Designing a minibinder against a pyridoxamine 5'-phosphate oxidase domain protein

Our target is a pyridoxamine 5'-phosphate oxidase N-terminal domain-containing protein, and the site we are looking at spans several strands and the helices and loops around them. The structures here are computed, and every effect on binding is likewise a prediction, with no measurement behind it.

Here is the target: MEKLTDDAKQLLRRPVHGWATTVRPDGSLHSTVVWVDVDGDDVVFNTAVGRAKEKHLRANPQVSVSVLDPEDAFHLVSVSGVARLELEGADRVIDGLANKYLGVDTYPYRQPGEQRITVRVTPDKVIFSPGG

And here is the starting binder, 78 residues long: SPSNASPAETRALVRQIEQIMERLEKLILLDPKATPAEVQAKAQRERERIDAMVEANGPKNPALREAVEDFDDDFFGQ

Folding the sequences together gives this model.
């Protein structure tokens, strides 16, 4: 297992957009843009129960999450590992992400009947490039 | 009552959902000032049309469910 350095965590704490890649049942890849954050040594993002990425992770918890500094293409973090899906506290996580990315107190784009779920990744592998 | 779509009907319905997604992508791309709220409102209206289509043709059909799950992941943001 590899750990995020403080410099990698610093990039992940910025409101940069991440890409989360999950594995479909047929082995092909599914990639979506996500808001990300760091919680201790873990990378977290949040989605809804029933989304494609959530169902993929229940069947195969392998996940990749990558962020790129939009001002420096060589400044990046890519993380892979085994995801854990967490229902408890997920509303607080998406609201915190909405605050980080939008500056609002609560995530305003919930769909009717939606249940939030957090995806937590303790990294197995970390690629960090500090840029220039 | 809802009825199950045949395999040929299922393929046609999946293609219709894909066409809705393509049209929504084009609308979003052509309006670079669209806010997240506007994108989600358009996606929600299309999702309601998809829901009616799925309900009428077999809400438990796996191929239709997969297409809806992809729609949600692609257009409802977080």
């Amino acid at each position: 297992m590899e750990k995020l350095t403080d410099d990698a965590k610093q990039l992940l704490r910025r409101p940069v957009h991440g890409w989360a890649t999950t594995v479909r049942p047929d082995g092909s890849l599914h990639s979506t843009v996500v808001w990300v954050d760091v919680d201790g040594d873990d990378v977290v993002f949040n989605t809804a129960v029933g989304r494609a990425k959530e169902k993929h992770l229940r069947a195969n918890p392998q996940v990749s999450v990558s962020v790129l500094d939009p001002e420096d293409a060589f400044h990046l973090v890519s993380v892979s590992g085994v995801a854990r899906l967490e229902l408890e506290g997920a509303d607080r996580v998406i609201d915190g992400l909405a605050n980080k990315y939008l500056g609002v107190d609560t995530y305003p784009y919930r769909q009717p009947g939606e249940q939030r779920i957090t995806v937590r990744v303790t990294p197995d592998k970390v690629i960090f490039s500090p840029g220039g | 009552s809802p009825s199950n779509a045949s395999p040929a009907e299922t393929r046609a319905l999946v293609r219709q959902i894909e066409q809705i997604m393509e049209r929504l992508e084009k609308l979003i791309l052509l309006d670079p000032k669209a806010t997240p709220a506007e994108v989600q409102a358009k996606a929600q209206r299309e999702r309601e049309r998809i829901d009616a289509m799925v309900e009428a043709n077999g809400p438990k059909n796996p191929a239709l469910r997969e297409a809806v799950e992809d729609f949600d992941d692609d257009f409802f943001g977080q």

At the outset, the binder touches the target mostly through its third helix and short tail. Its E69, D70 and D73 form salt bridges with the target's K55, R24 and K53, respectively, and its terminal Q78 lies against the target's V34, W35, I94 and Y107. We compare each design with the best one so far, which I call the baseline.

We begin with R65K, in the third helix. Predicted binding is about unchanged, so the baseline stays. Arginine puts a positive charge near the target's K55, and lysine leaves the same pairing of like charges in place.

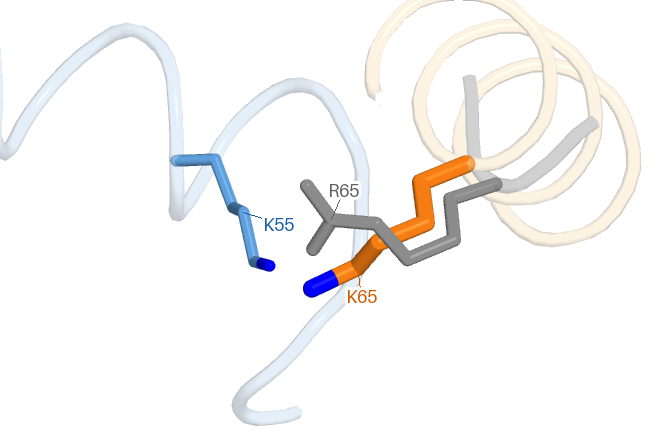
R65K beside the target's K55, with the old side chain in gray, the new one in orange and the target in blue. Only one of the repeated predictions is pictured each time, with dashes for its possible hydrogen bonds; a bond that most other predictions lack is treated as absent in the text.

Next is Q78L, at the tip of the tail, and the computed verdict is a loss. Glutamine both rests against the target and hydrogen bonds to the backbone of its W35. Leucine's side chain cannot make that bond, which may matter, but this design has no reliable pose in which to check. We keep the glutamine.

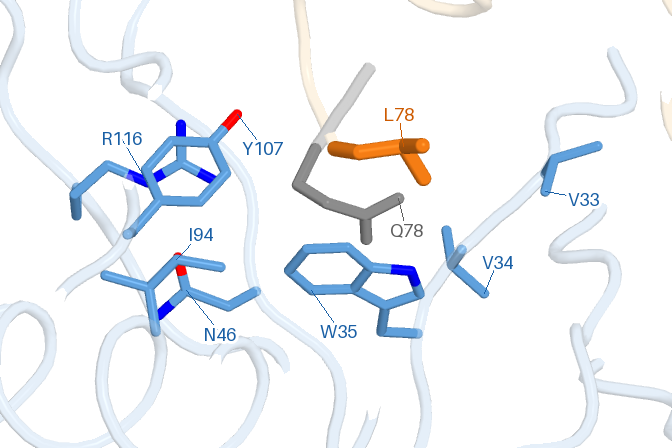
Q78L among the target's V34, W35, I94, Y107 and R116.

Now take P36M, in the second helix. Relative to the baseline, it is expected to bind about the same. Proline has no consistent partner here, while methionine reaches the target's Y109. Meanwhile the binder's D73 loses its packing against the target's R51. With no net benefit, the edit is set aside.

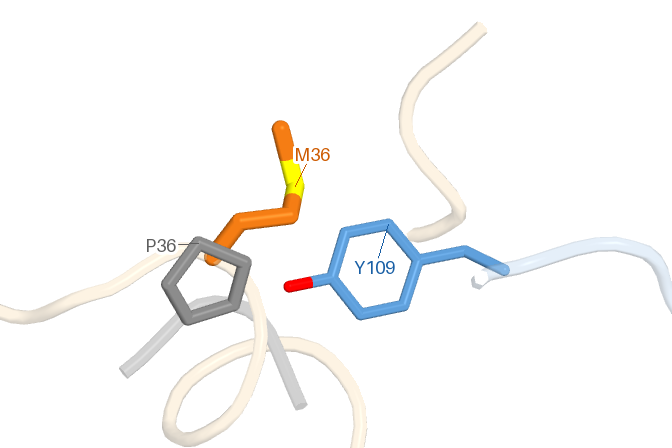
P36M with the target's Y109.

D74Q, in the third helix, is predicted to be strongly favorable for binding, and it becomes the baseline. Aspartate only grazes the target's H30 and T32. Glutamine lies against T32 and hydrogen bonds to the backbone of the target's V33, probably because it reaches further and has an amide that can donate a hydrogen bond.

The whole binder also shifts. In its first helix, E25 now meets the target's W19, and I28 meets the target's H17 and V33. Its E69 salt bridge and some tail hydrogen bonds are lost, apparently a price worth paying for the broader interface.

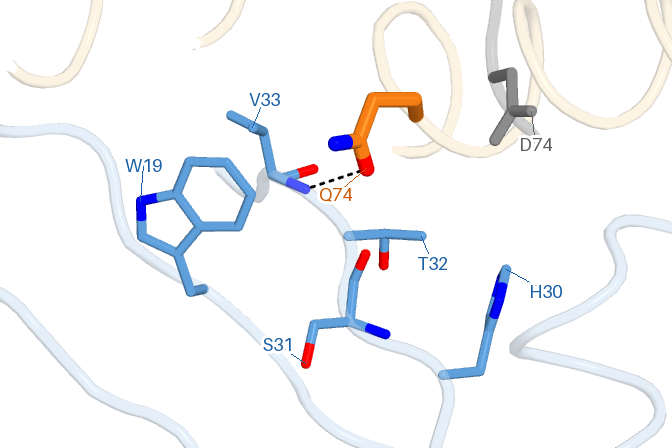
D74Q beside the target's W19, H30, S31, T32 and V33.

The next design combines A37G, in the second helix, with D73L, in the third. Predicted binding is greatly weakened, and neither edit is kept. The binder's A37 only brushes the target's Y101 and L102. D73 does much more: it pairs with the charge of the target's K53 and hydrogen bonds to the target's H30 and the backbone of A52 and K53. Leucine's side chain can do none of this, making it the likelier cause, although we have two edits and no dependable pose.

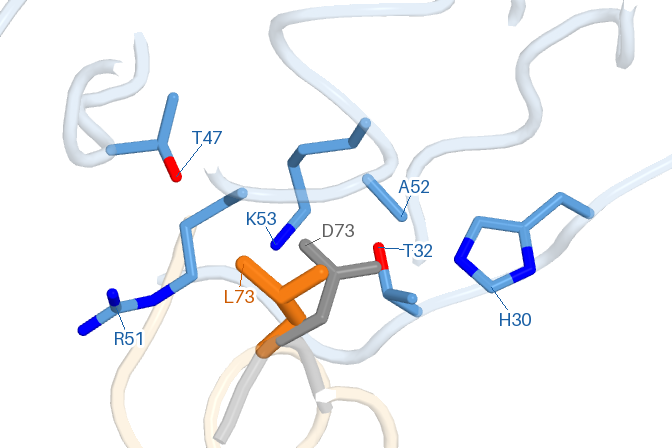
D73L laid onto the earlier design's pose, with the target's H30, R51, A52 and K53.

For Q74W, the computed verdict is a loss. Tryptophan covers the target's T32 and V33, but it hydrogen bonds to the backbone of S31 in place of V33. The binder gains some contacts elsewhere, while its E25 leaves the target's W19. My reading is that glutamine's particular bond suits this strand better than added bulk does. Q74 stays.

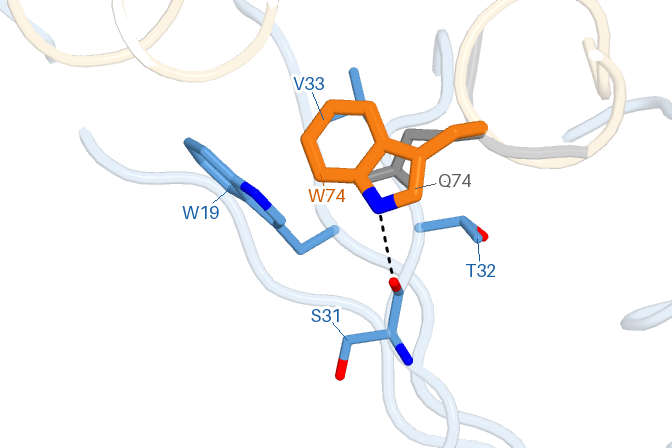
Q74W with the target's W19, S31, T32 and V33.

Then we have L29V, in the first helix, together with Q78Y. Relative to the baseline, this design is expected to bind far worse, and we drop it. The binder's L29 rests on the target's W19, and its Q78 touches the target's W35, N46 and Y107. Valine may be too short and tyrosine too large, but the new pose is too uncertain to test either idea.

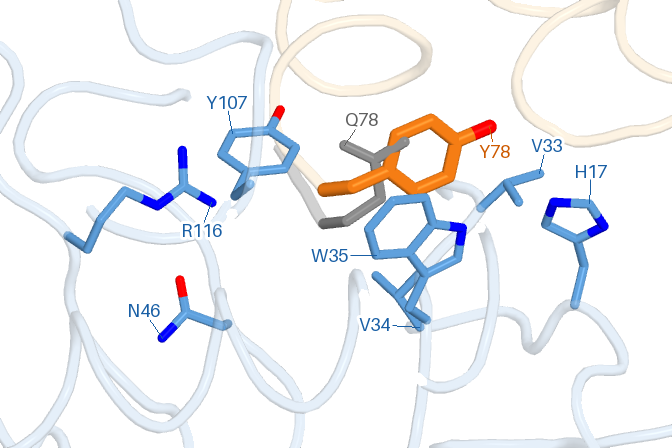
Q78Y among the target's V34, W35, N46, Y107 and R116.

I28Y, also in the first helix, is predicted to be strongly unfavorable for binding. Isoleucine sits against the target's H17 and V33, whereas tyrosine finds no lasting contact. The binder shifts, recovering the E69 and D70 salt bridges of the starting design but losing packing at its E25 and P36. The large ring probably does not fit, and the salt bridges do not appear to compensate. We keep I28.

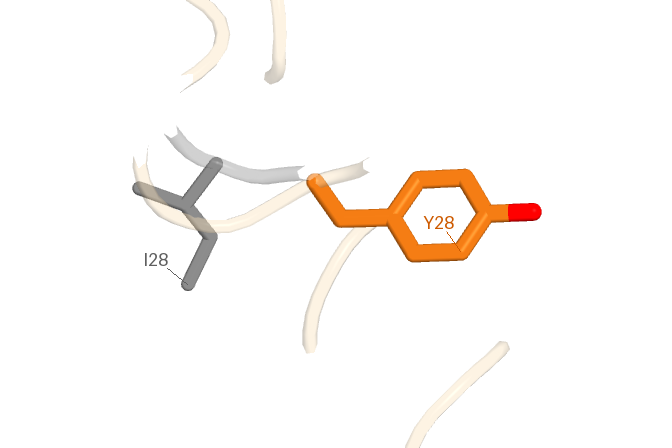
I28Y, with the old binder laid onto the new pose.

Now consider E25M with Q74I. Modelled binding is weakened, so the baseline stands. Methionine touches the target's W19, as glutamate does. Isoleucine loses the packing on the target's T32 and bonds to V33 only through its own backbone. That points to the missing glutamine side chain, though the two edits are not separated.

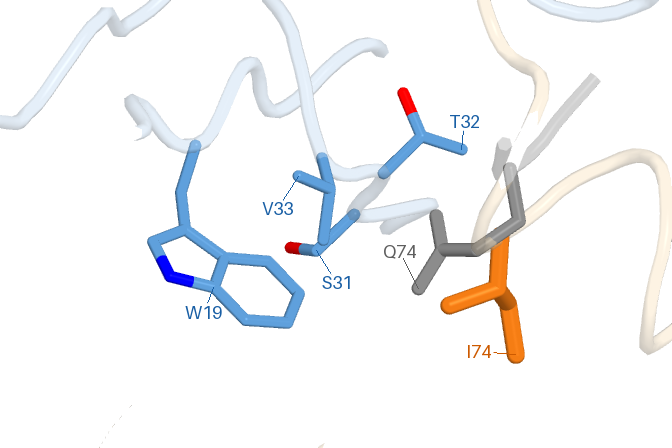
Q74I, from the design with E25M, beside the target's W19, S31, T32 and V33.

For E25T with Q74I, the predicted verdict is a loss, and again we keep neither. Threonine also touches the target's W19, and isoleucine again makes only a backbone bond to the target's V33. Seeing this outcome with two different residues at binder position 25 strengthens the suspicion about Q74I without proving it.

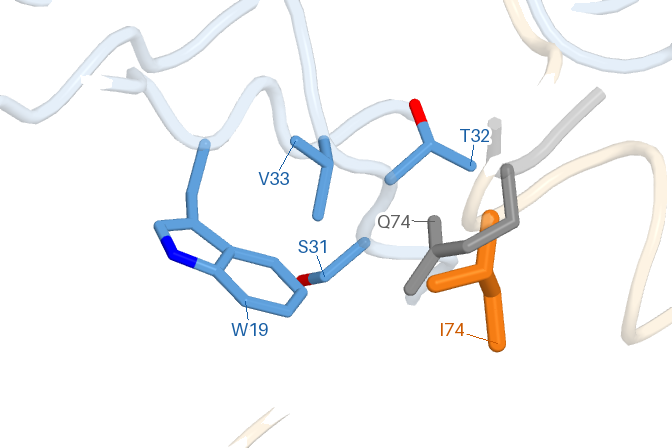
Q74I, from the design with E25T, beside the target's W19, S31, T32 and V33.

What about D73H on its own? Relative to the baseline, it is expected to bind far worse, and it settles into no convincing pose. Histidine can hydrogen bond, but it is bulkier and has no negative charge to offer the target's K53. Together with the leucine design, this suggests that the spot calls for a small acidic group. D73 stays.

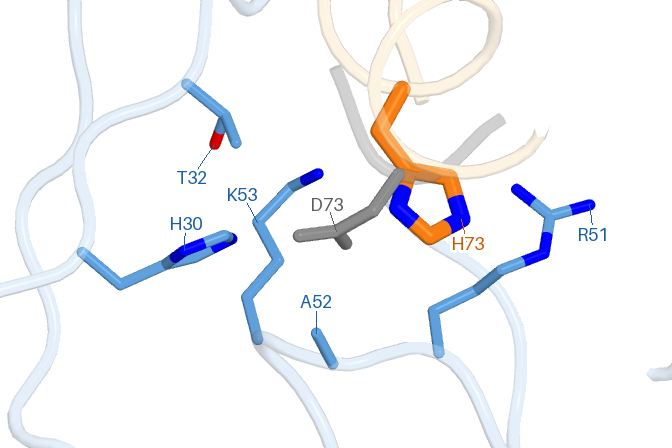
D73H among the target's H30, T32, R51, A52 and K53.

The pair L29F and Q78H is predicted to be favorable for binding, and both edits enter the baseline. Phenylalanine keeps leucine's contact with the target's W19 and extends to V33. Histidine lies against the target's W35, I94 and Y107, retains a hydrogen bond to Y107, and pairs its backbone with W35 in place of N46. Elsewhere, the binder's A37 meets the target's L102, and its E25 loses touch with W19. Both rings plausibly cover nonpolar surface better, but we cannot divide the credit.

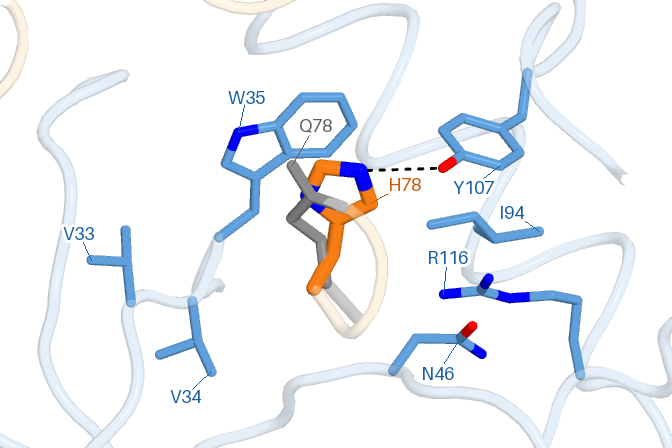
Q78H among the target's V34, W35, N46, I94 and Y107.

Next come A37I and G77Q. Predicted binding is greatly weakened, and the baseline holds. The binder's A37 sits against the target's L102, and its G77, in the tail, makes backbone hydrogen bonds to the target's T47 and K53. Larger side chains could crowd either spot, and glycine may permit a bend that other residues resist. Without a trustworthy pose, these remain guesses.

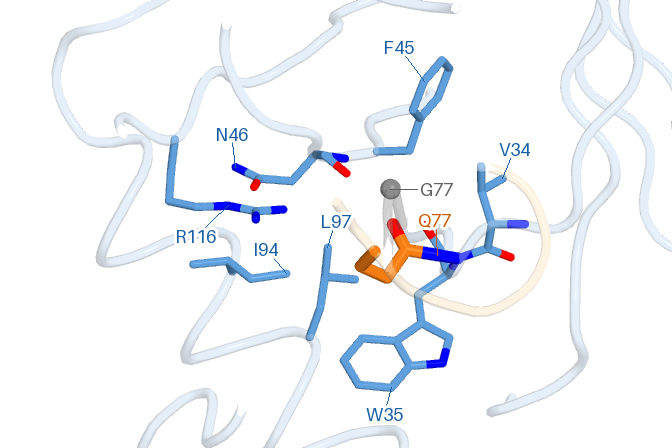
G77Q with the target's V34, W35, F45, N46, I94 and R116.

For G77Y alone, the computed verdict is a large loss. Tyrosine does find partners, the target's R51 and Q111, but glycine's backbone bonds to the target's T47 and K53 disappear. The binder's neighboring F76 also loses its backbone bond to R51. The path of the tail seems to matter more than the added side chain contacts, so we keep glycine.

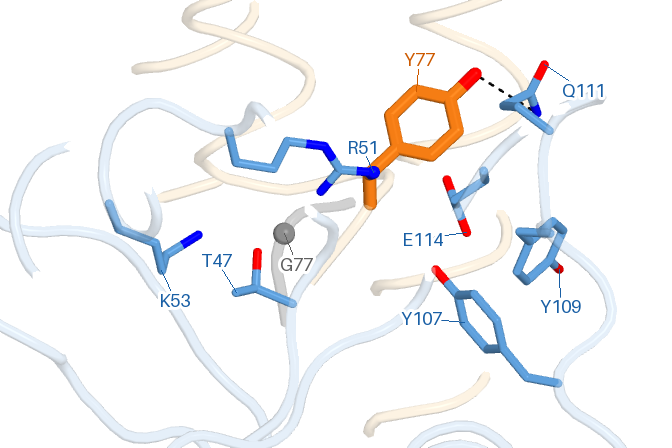
G77Y with the target's T47, R51, K53, Y107 and Q111.

Now take E25L. Relative to the baseline, it is expected to bind better, and we carry it forward. By this point glutamate has no stable contact, and leucine restores packing against the target's W19. A nonpolar side chain is a natural partner for that ring, which likely explains the gain, even though the binder's I28 and Q74 lose packing on the target's V33. Methionine and threonine reach W19 too, but they come with Q74I on an earlier baseline, so we cannot rank them against leucine.

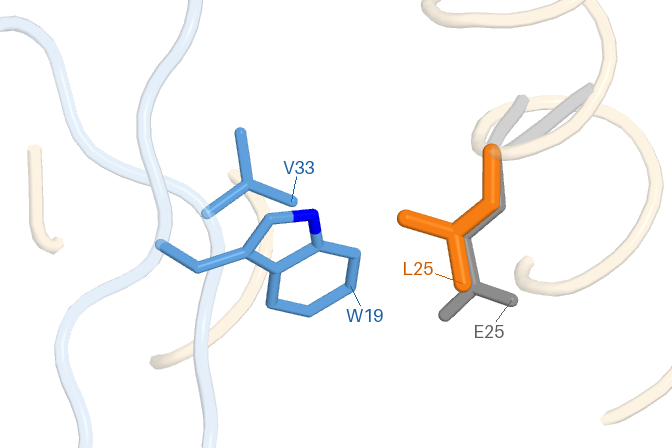
E25L beside the target's W19 and V33.

A37L with D73W is predicted to be strongly unfavorable for binding, and neither is kept. Despite its size, leucine only skims the target's Y101 and L102. Tryptophan leans on the target's H30 and A52 but gives up aspartate's hydrogen bonds and its salt bridge to the target's K53. This fits the other replacements of D73, though A37L may contribute.

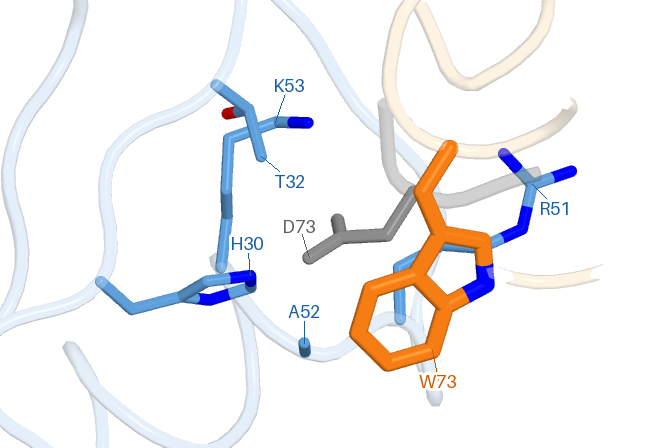
D73W among the target's H30, T32, R51, A52 and K53.

Then we have F29I with F76Q, the latter in the third helix. Modelled binding is greatly weakened, and the baseline stays. The binder's F29 spans the target's H17, W19 and V33, while isoleucine reaches only W19. Glutamine hydrogen bonds to the target's R51 but loses F76's contacts with the target's Y109 and R116. The binder shifts, and its E69 and D70 salt bridges return. Losing either ring could be responsible.

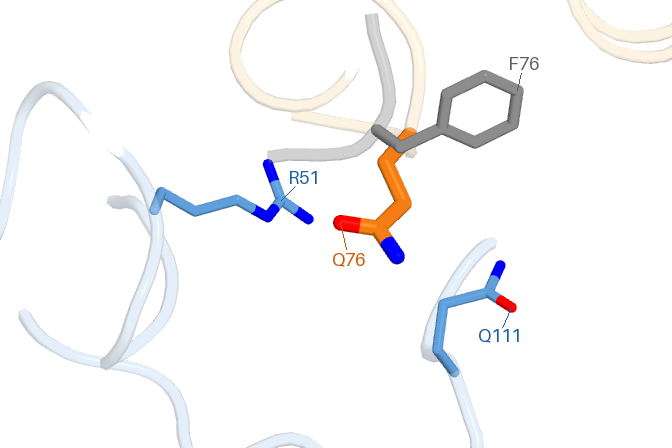
F76Q with the target's R51 and Q111, the old binder laid onto the new pose.

The best design overall therefore carries E25L, L29F, D74Q and Q78H. It has a confidently modelled interface and is predicted to bind far better than the starting design.

Here is its sequence: SPSNASPAETRALVRQIEQIMERLLKLIFLDPKATPAEVQAKAQRERERIDAMVEANGPKNPALREAVEDFDDQFFGH

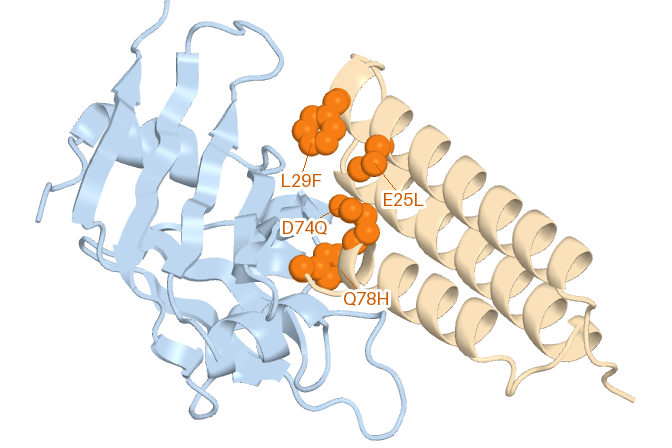
The whole final complex, with the target in pale blue, the binder in pale orange and the side chains that differ from the start as orange spheres.

So what does this target want from a binder? The predictions favor a precise polar core in the third helix and tail. That means aspartate at binder position 73 for the target's H30 and K53, glutamine at 74 for the backbone of the target's V33, and glycine at 77, whose backbone meets the target's T47 and K53.

Around that core, they favor well-fitted packing. The binder's L25, I28 and F29 together cover the target's H17, W19 and V33, and its H78 lies against the target's W35, I94 and Y107. Its small A37 meets the target's L102, and its aromatic F76 meets the target's Y109. The support for F29, A37, F76 and H78 comes from paired edits, so it is less certain.

The predictions argue against removing the charge at binder position 73, putting a hydrophobic side chain at 74, placing tyrosine at 28, or adding a large side chain at 77. They also disfavor poses that recover the binder's E69 and D70 salt bridges at the expense of packing by its first two helices.